The target is a DUF3088 domain-containing protein from Sphingopyxis. Its site consists mostly of loops and strands, with both nonpolar and charged side chains.

Target sequence: MCMQPMLYLLKPADEDPPVVCPESALVEGLLVYYPAILDAVGVKRIGFARPRPDLVAALGEAYQGAPVLHFPKGAETPADAEATPEGERFLAGPDAIASYFASLGLAGRLAS

Starting antibody Fv: VH: EVQLVESGGGLVQPGGSLRLSCAASGFLVRSLTMSWVRQAPGKGLEWVATIEAGSGDTYYLDSVKGRFTISRDSSKNTLYLQMNSLRAEDTAVYYCAPEQDGAFDYWGQGTLVTVSS VL: DIQMTQSPSSLSASVGDRVTITCKASQNIKDKLAWYQQKPGKAPKTLIYLASFLFTGVPSRFSGSGSGTDFTLTISSLQPEDFATYFCLQNDGKVATFGQGTKVEIK

Folding the sequences together gives this model.
């Protein structure tokens, strides 16, 4: 019925020692502080290393950054949402994603 | 498919000006951090300028500050480098490239700028 | 400004040799380092990003290591197609600096 945005987060890389994406970890922290976010978005935890097939399929090969919030076709999006040439809409990075959640009343704002 | 086509290079006298263009396809230039990188004939690679995704904040190599301006036009999906007060040392092939994870994954073929009397 | 010191400036090696190229940063850059290969007349090609991650399609004989200030590119068994110039890059998304390059000649 209603499609939800999909939040893509990087899992720690399987290295020795493991490598963590600090921006994905920040957004993971928001999900812990504000679990109601999970009622509004889906979450995919994807492999750290490129290629990142789920992001390539969603946004194209040029847009493999994470964390990213990808909006379904036809959804209302924030004015500052980025676009692909194919018309996919997304927010990139923890600041834009956190501001969006805050604008919906789902989370607090990030301290500067 | 990602493609980058640089253009606007040519022969110019010292003190002259040129504007380089980088036409992009497969992504929107506003949505990725974009850089210009140059290579003098027979020399190494040198970063020149960056424009950040979204915000459009710009950064320059010290030797080009005040002379070069990086910009973009979202309606034409094109990155620009305005080069003023050109010097012989600016002679190089100029590449544009988007940035991901600290690397430049896609490069054009470059456009040659020759600054000579 | 961050300076990148790459060594050696050139080397000659035989097919099958293990080749090591180093980059030193003038300050801590964590793992924000990439390695590039460039053949004459061609644009550079990414080998390694974030110090140690192999880029798509790059043969497994290439590897990167290091963090902080000292970084190494290793070719475990040099092949004839590996004749090229290699560059390291530090890039924080704002300002970037390439190493001077290392020319690898096959003997």
């Amino acid at each position: 019925m209603c499609m939800q945005p999909m939040l893509y987060l990087l899992k720690p890389a399987d290295e020795d020692p493991p490598v963590v994406c600090p921006e994905s970890a920040l957004v993971e922290g928001l999900l812990v502080y504000y679990p109601a976010i999970l009622d509004a978005v889906g979450v995919k935890r994807i492999g750290f290393a490129r290629p990142r097939p789920d992001l390539v399929a969603a946004l194209g090969e040029a847009y493999q950054g994470a964390p990213v919030l990808h909006f379904p076709k036809g959804a209302e999006t924030p004015a500052d949402a980025e676009a692909t040439p194919e018309g996919e809409r997304f927010l990139a990075g923890p600041d834009a994603i956190a501001s969006y959640f805050a604008s919906l009343g789902l989370a607090g704002r990030l301290a500067s | 498919e990602v493609q980058l086509v640089e253009s606007g290079g040519g022969l110019v006298q010292p003190g002259g000006s040129l504007r380089l263009s980088c036409a992009a396809s497969g992504f929107l230039v506003r949505s990725l951090t974009m850089s210009w990188v140059r290579q003098a004939p027979g020399k190494g690679l040198e970063w020149v300028a960056t424009i950040e995704a979204g915000s459009g904040d710009t950064y320059y190599l010290d030797s080009v500050k005040g002379r070069f301006t990086i910009s973009r036009d979202s309606s034409k999906n094109t990155l620009y480098l305005q080069m003023n007060s050109l010097r012989a040392e600016d002679t190089a092939v100029y590449y544009c490239a988007p940035e991901q994870d600290g690397a430049f994954d896609y490069w054009g073929q470059g456009t040659l700028v020759t600054v000579s009397s | 400004d961050i300076q990148m010191t790459q060594s050696p400036s050139s080397l000659s090696a035989s097919v099958g040799d293990r080749v090591t190229i180093t980059c030193k940063a003038s300050q801590n850059i964590k793992d924000k380092l990439a390695w590039y290969q460039q053949k004459p007349g061609k644009a550079p090609k990414t080998l390694i990003y974030l110090a140690s991650f192999l880029f798509t399609g790059v043969p497994s004989r290439f590897s990167g290591s290091g963090s902080g200030t000292d970084f190494t590119l290793t070719i475990s068994s040099l092949q004839p197609e590996d004749f090229a110039t290699y560059f390291c890059l530090q890039n924080d998304g704002k300002v970037a600096t390439f190493g001077q390059g290392t020319k690898v000649e096959i003997k």

Numbering runs sequentially along each chain, and each design modifies the incumbent, the best design so far. All structures and binding effects are computed, not measured, and may be mistaken.

## Design 1

Heavy-chain Phe27 rests against target Ala62 and Tyr63, while heavy-chain Leu28 lies along target Ala83, Thr84 and Pro85. What does F27I/L28Y do?

Prediction: Modelled affinity falls. The tyrosine keeps the leucine's contacts, but isoleucine only grazes the target, and heavy-chain Val2 loses its hold. Losing the aromatic ring at position 27 is the likely cost.

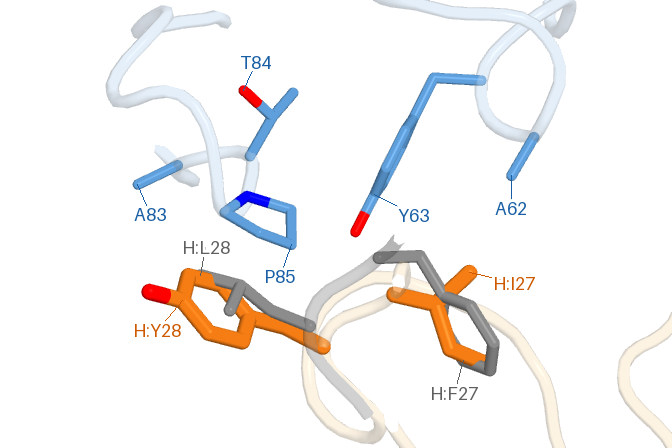
Heavy-chain F27I/L28Y, with old side chains gray, new ones orange, and target Ala62, Tyr63 and Ala83 to Pro85 blue. Each close-up shows one of several predicted models, with close polar atoms joined by dashes; the text goes by what most predictions agree on, which may be fewer bonds.

## Design 2

Light-chain Ser52 grazes target Glu15, and light-chain Phe53 covers target Ala13, Glu15, Val19, Phe48 and Ala49. How does S52D/F53L fare?

Prediction: The design is much less likely to bind, by the model. No reliable pose emerges, so contacts cannot explain why. Aspartate might repel target Glu15, and leucine might cover the patch poorly.

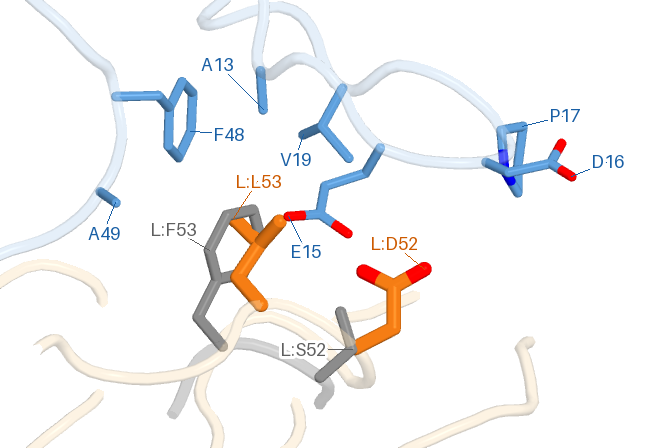
Light-chain S52D/F53L with target Glu15, Val19 and Phe48.

## Design 3

Heavy-chain Gly26 skims target Ala62, Tyr63 and Pro85, and heavy-chain Phe27 sits against the first two. What follows from G26M/F27V?

Prediction: Predicted affinity decreases. Methionine makes little contact, valine reaches only target Tyr63, and heavy-chain Val2 again disengages. New contacts elsewhere apparently cannot make up for the missing ring.

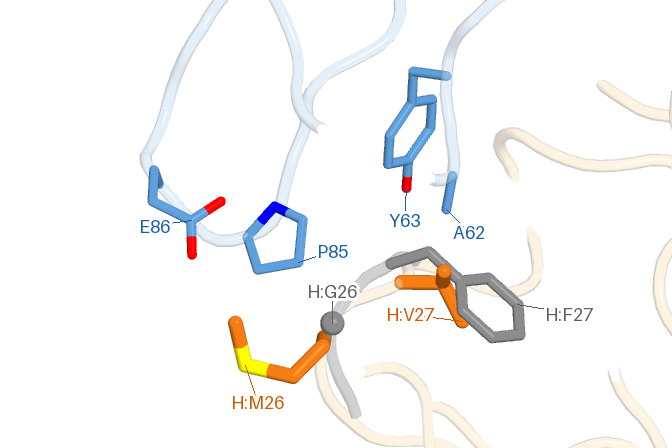
Heavy-chain G26M/F27V with target Ala62, Tyr63, Pro85 and Glu86.

## Design 4

Light-chain Phe53 covers the patch around target Phe48, while light-chain Thr56 brushes target Arg50 and Pro51. What is the effect of F53I/T56V?

Prediction: The pair is predicted to be harmless, and the incumbent stays. Isoleucine keeps the patch except target Ala13, while valine settles against target Ala49 to Pro51 and forms a backbone hydrogen bond with Arg50. These gains may offset some lost heavy-chain contacts.

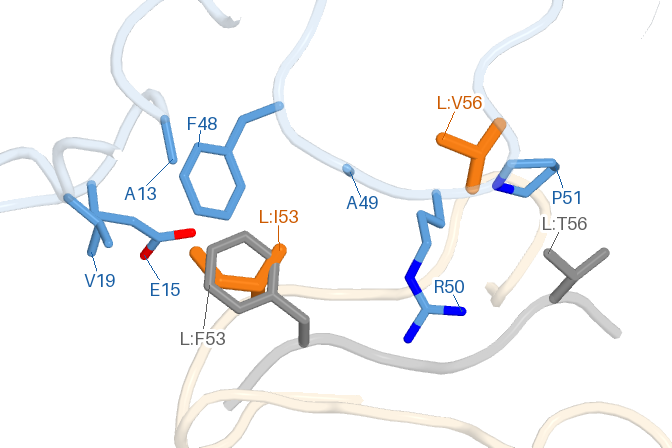
Light-chain F53I/T56V with target Val19, Phe48, Arg50 and Pro51.

## Design 5

Heavy-chain Leu28 bonds through its backbone to target Tyr63 and lies along target Ala83 to Pro85. Heavy-chain Arg30 hardly reaches target Glu82. What happens with L28T/R30E?

Prediction: Predicted affinity rises, and this becomes the incumbent. Threonine keeps the backbone bond and adds hydrogen bonds to target Tyr63 and the Ala83 backbone. These may outweigh placing glutamate near the like-charged target Glu82, though neither substitution is tested alone.

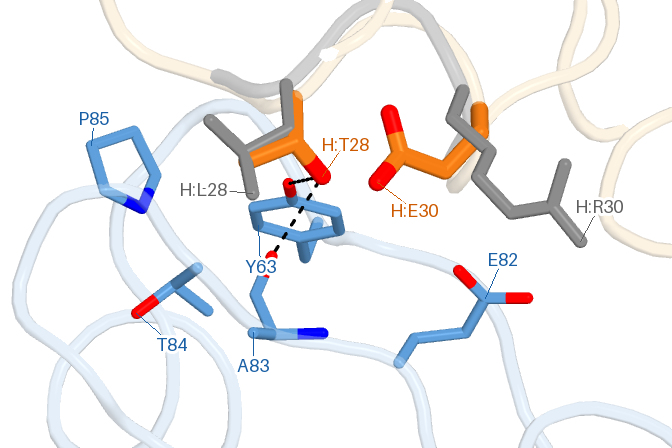
Heavy-chain L28T/R30E with target Tyr63, Glu82 and Ala83.

## Design 6

Heavy-chain Thr28 bonds to target Tyr63 and Ala83 and touches Thr84 and Pro85. Heavy-chain Ser31 contacts target Tyr63 and Glu82. How does T28S/S31N compare?

Prediction: Modelled affinity falls sharply. The new serine loses a bond to target Tyr63 and the contact with Thr84 and Pro85, while asparagine additionally reaches target Phe90 and Ala83. The missing methyl group or the extra bulk at position 31 could be responsible.

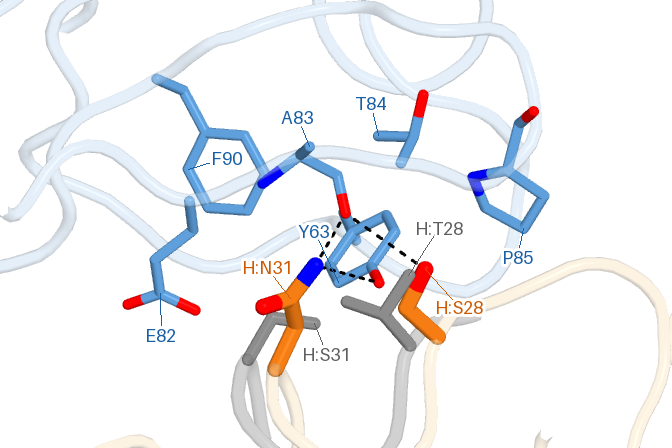
Heavy-chain T28S/S31N with target Tyr63, Ala83, Pro85 and Phe90.

## Design 7

Heavy-chain Gly54 scarcely meets target Glu82, and heavy-chain Asp105 forms a salt bridge with target Arg50. What does G54K/D105F do?

Prediction: The pair is predicted to be helpful and is carried forward. Lysine forms a salt bridge with target Glu82, and phenylalanine lies against target Arg50. Aromatic rings suit arginine's flat, charged group, so either substitution could supply the gain.

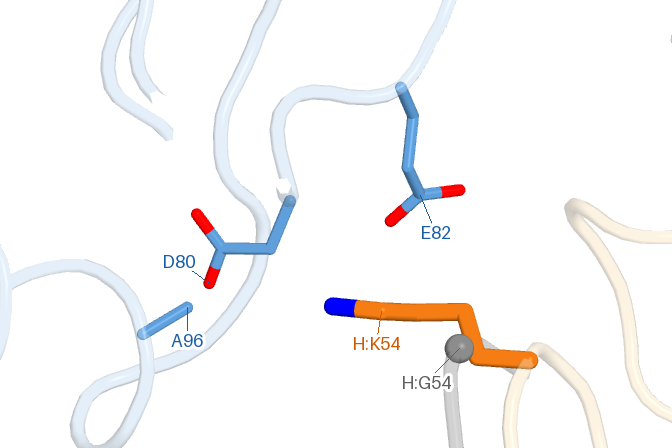
Heavy-chain G54K with target Asp80, Glu82 and Ala96.

## Design 8

Heavy-chain Thr28 hydrogen-bonds to target Tyr63 and Ala83, and heavy-chain Leu32 now grazes target Ala62. What comes of T28N/L32V?

Prediction: Predicted affinity decreases. Asparagine touches target Pro85 but lacks the side-chain bond to Tyr63, valine makes little contact, and heavy-chain Ser31 loses its bond to target Glu82. The altered polar network may be the cause.

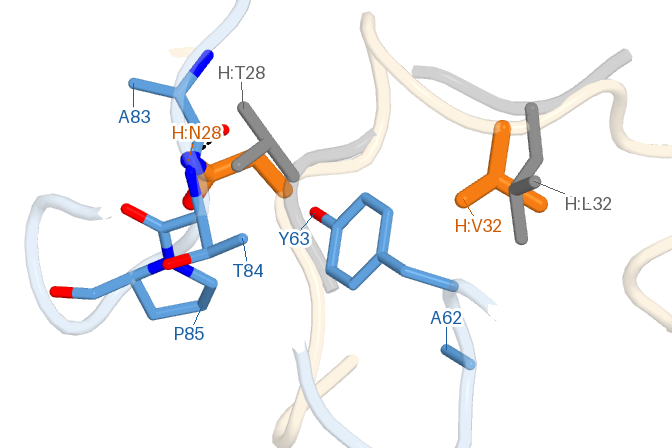
Heavy-chain T28N/L32V with target Ala62, Tyr63, Ala83 and Pro85.

## Design 9

Heavy-chain Thr28 bonds to target Tyr63 and Ala83, while heavy-chain Lys54 pairs with target Glu82. How does T28F/K54G fare?

Prediction: Predicted affinity holds about level, and the incumbent stays. Glycine gives up the salt bridge, while phenylalanine keeps the backbone bond and lies along target Ala83 to Pro85. That packing may compensate, or the lost polar contacts may be worth little.

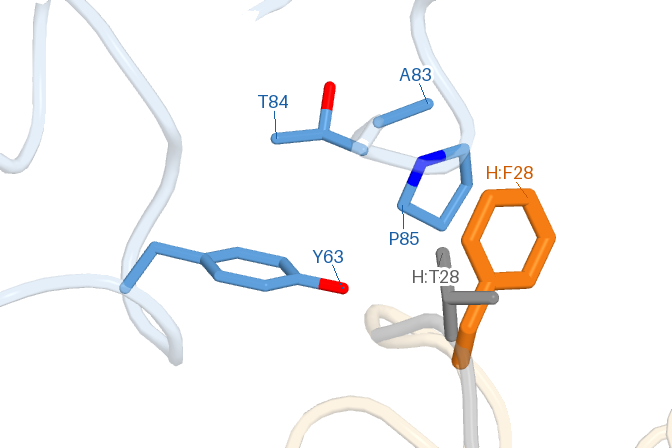
Heavy-chain T28F with target Tyr63 and Ala83 to Pro85.

## Design 10

Heavy-chain Ser31 hydrogen-bonds to target Tyr63 and Glu82, and light-chain Lys32 has no stable target contact. What happens with heavy-chain S31A/light-chain K32I?

Prediction: The substitutions are predicted to be harmless but are not kept. Alanine still rests on target Tyr63, and isoleucine finds no partner. The serine's bonds and the side-chain bonds of heavy-chain Thr28 disappear, suggesting they are dispensable.

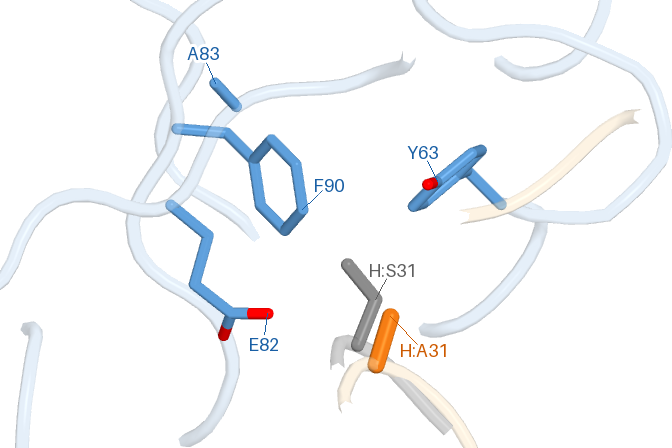
Heavy-chain S31A with target Tyr63 and Glu82.

## Design 11

Heavy-chain Tyr106 touches and hydrogen-bonds to target Glu61. Light-chain Tyr49 lies against target Arg50 and bonds to its backbone. What does heavy-chain Y106F/light-chain Y49T do?

Prediction: By the model, this design is far less likely to bind. Phenylalanine still touches target Glu61 without the bond, whereas threonine has no lasting contact. Losing light-chain Tyr49 is plausibly the larger cost, although the two are not separated.

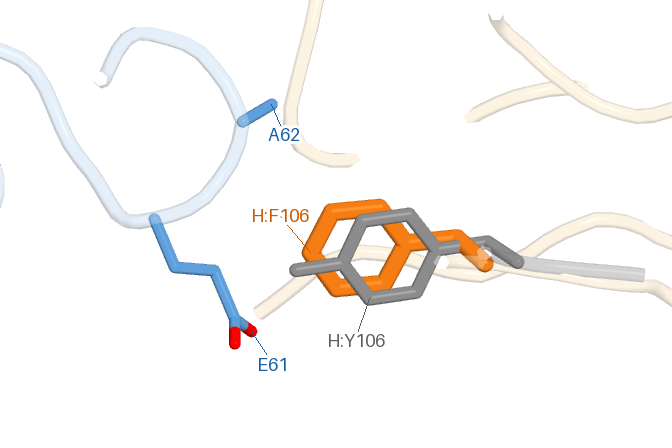
Heavy-chain Y106F with target Glu61 and Ala62.

## Design 12

Heavy-chain Phe27 sits against target Ala62 and Tyr63, and heavy-chain Ser31 bonds to target Tyr63 and Glu82. What follows from F27Y/S31G?

Prediction: Computed affinity is essentially unchanged, so the incumbent remains. Tyrosine preserves the ring's contacts, while glycine only brushes target Glu82. The ring appears to matter more than the serine's bonds.

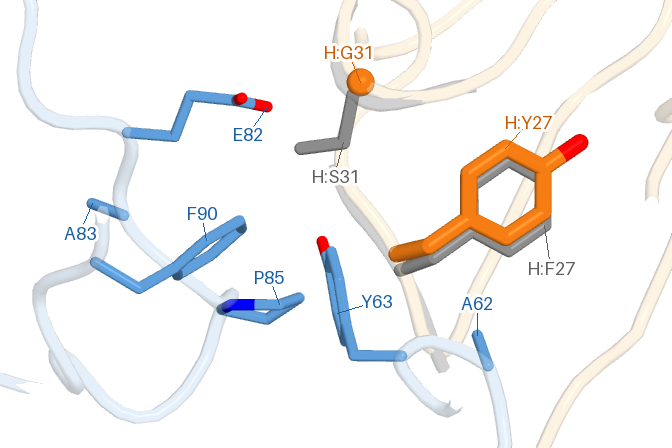
Heavy-chain F27Y/S31G with target Ala62, Tyr63 and Glu82.

## Design 13

Light-chain Lys30, Asp31 and Val95 make no consistent contact with the target. What is the effect of K30Y/D31L/V95T?

Prediction: Predicted affinity increases, and all three substitutions enter the incumbent. Leucine meets target Val19, while the other two remain unengaged. Wider coverage of the nonpolar patch is a plausible reason, but the credit cannot be assigned to leucine alone.

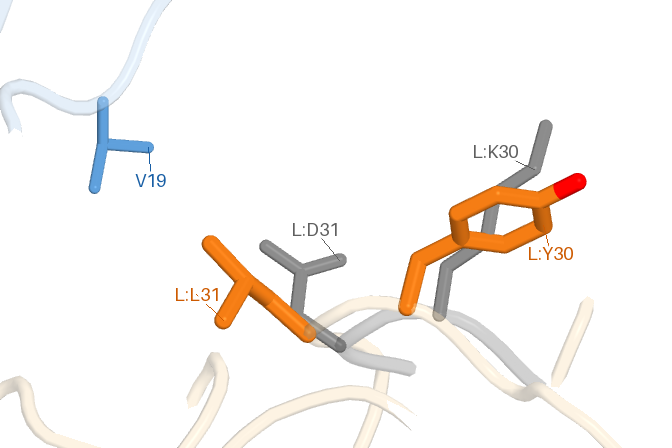
Light-chain K30Y/D31L with target Val19.

## Design 14

Heavy-chain Thr28 bonds to target Tyr63 and Ala83, and light-chain Thr56 skims target Arg50 and Pro51. How does heavy-chain T28L/light-chain T56L compare?

Prediction: The design is about as likely to bind, by the model, and is not adopted. Heavy-chain Leu28 trades side-chain hydrogen bonds for contact along target Ala83 to Pro85, and light-chain Leu56 meets target Pro51. Packing may again stand in for polar contacts.

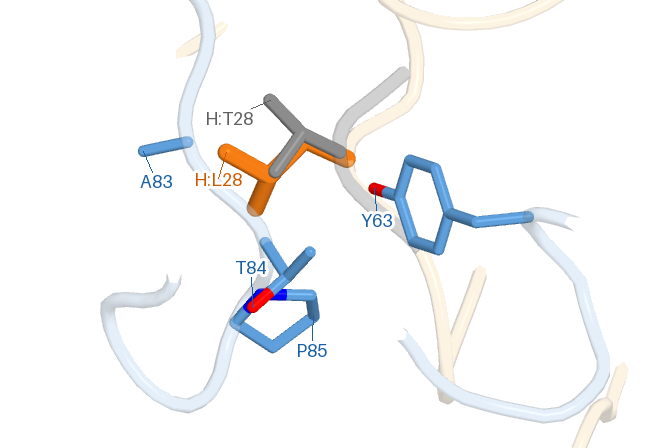
Heavy-chain T28L with target Tyr63 and Ala83 to Pro85.

## Design 15

Heavy-chain Leu32 grazes target Ala62, heavy-chain Gln100 bonds to that residue's backbone, and heavy-chain Phe105 rests on target Arg50. What comes of L32I/Q100Y/F105S?

Prediction: The combination is predicted to be very harmful. Isoleucine changes little, and tyrosine keeps the bond while touching target Arg50 and Ala62, but serine loses contact. Removing the ring at position 105 may be the cost, though tyrosine's bulk could contribute.

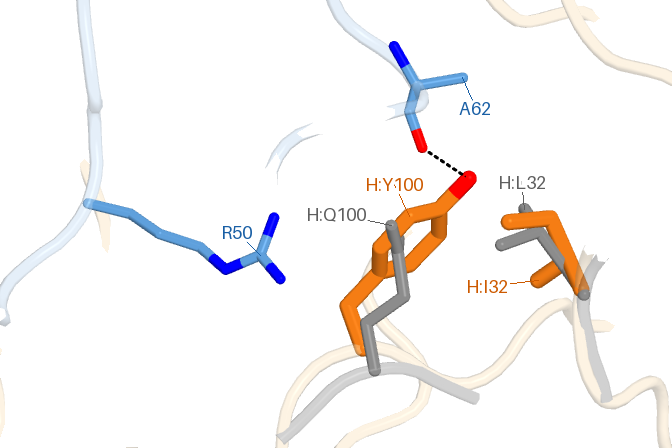
Heavy-chain L32I/Q100Y with target Arg50 and Ala62.

## Design 16

Heavy-chain Phe27 contacts target Ala62 and Tyr63, heavy-chain Leu32 brushes target Ala62, and light-chain Phe53 spans the patch around target Phe48. What happens with heavy-chain F27L/L32P plus light-chain F53P?

Prediction: Modelled affinity decreases steeply. Leucine keeps the contacts at position 27 and heavy-chain Pro32 grazes target Tyr63, but light-chain Pro53 retains only target Phe48. Uncovering the patch probably hurts, and either proline could distort its loop.

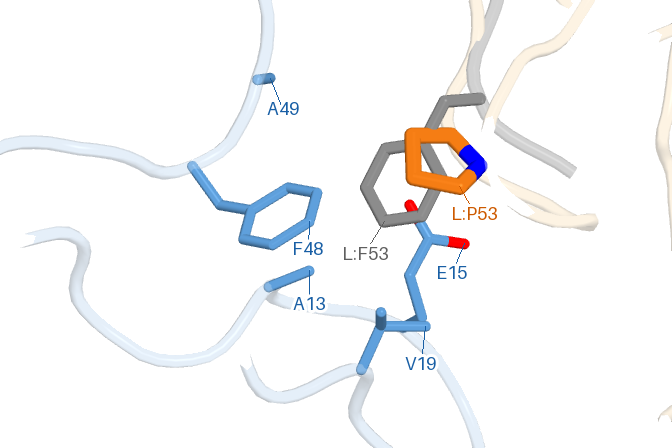
Light-chain F53P with target Ala13, Glu15, Val19, Phe48 and Ala49.

## What the target wants

Design 13 is the best overall, with predicted affinity far above the start. It carries heavy-chain L28T/R30E/G54K/D105F and light-chain K30Y/D31L/V95T.

Final sequence: VH: EVQLVESGGGLVQPGGSLRLSCAASGFTVESLTMSWVRQAPGKGLEWVATIEAKSGDTYYLDSVKGRFTISRDSSKNTLYLQMNSLRAEDTAVYYCAPEQDGAFFYWGQGTLVTVSS VL: DIQMTQSPSSLSASVGDRVTITCKASQNIYLKLAWYQQKPGKAPKTLIYLASFLFTGVPSRFSGSGSGTDFTLTISSLQPEDFATYFCLQNDGKTATFGQGTKVEIK

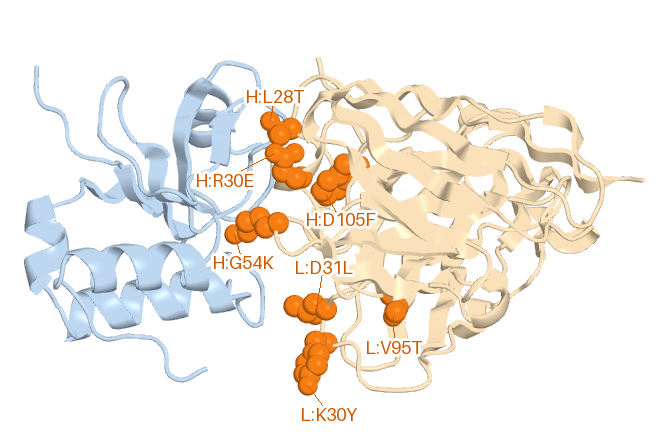
The final complex, with the target pale blue, the binder pale orange and side chains that differ from the start as orange spheres.

The predictions favor an aromatic ring at heavy-chain 27 against target Ala62 and Tyr63. Around target Arg50, they favor light-chain Tyr49 and heavy-chain Phe105, alongside the salt bridges of heavy-chain Asp101, which is never varied. The patch at target Val19 and Phe48 suits nonpolar cover from light-chain Leu31, Leu50 and Phe53, with isoleucine tolerated at position 53 in one pairing.

Elsewhere the predictions allow more freedom. Heavy-chain 28 accepts threonine, leucine or phenylalanine, depending on the accompanying substitutions, and heavy-chain 31 accepts small residues. Heavy-chain Lys54 complements target Glu82 but does not appear essential.

The predictions disfavor designs that remove the rings at heavy-chain 27 or 105 or light-chain 49, put serine at heavy-chain 28 or asparagine at heavy-chain 28 or 31, introduce prolines into the contact loops, or carry light-chain S52D/F53L. Each of these warnings rests on substitutions tested in combination.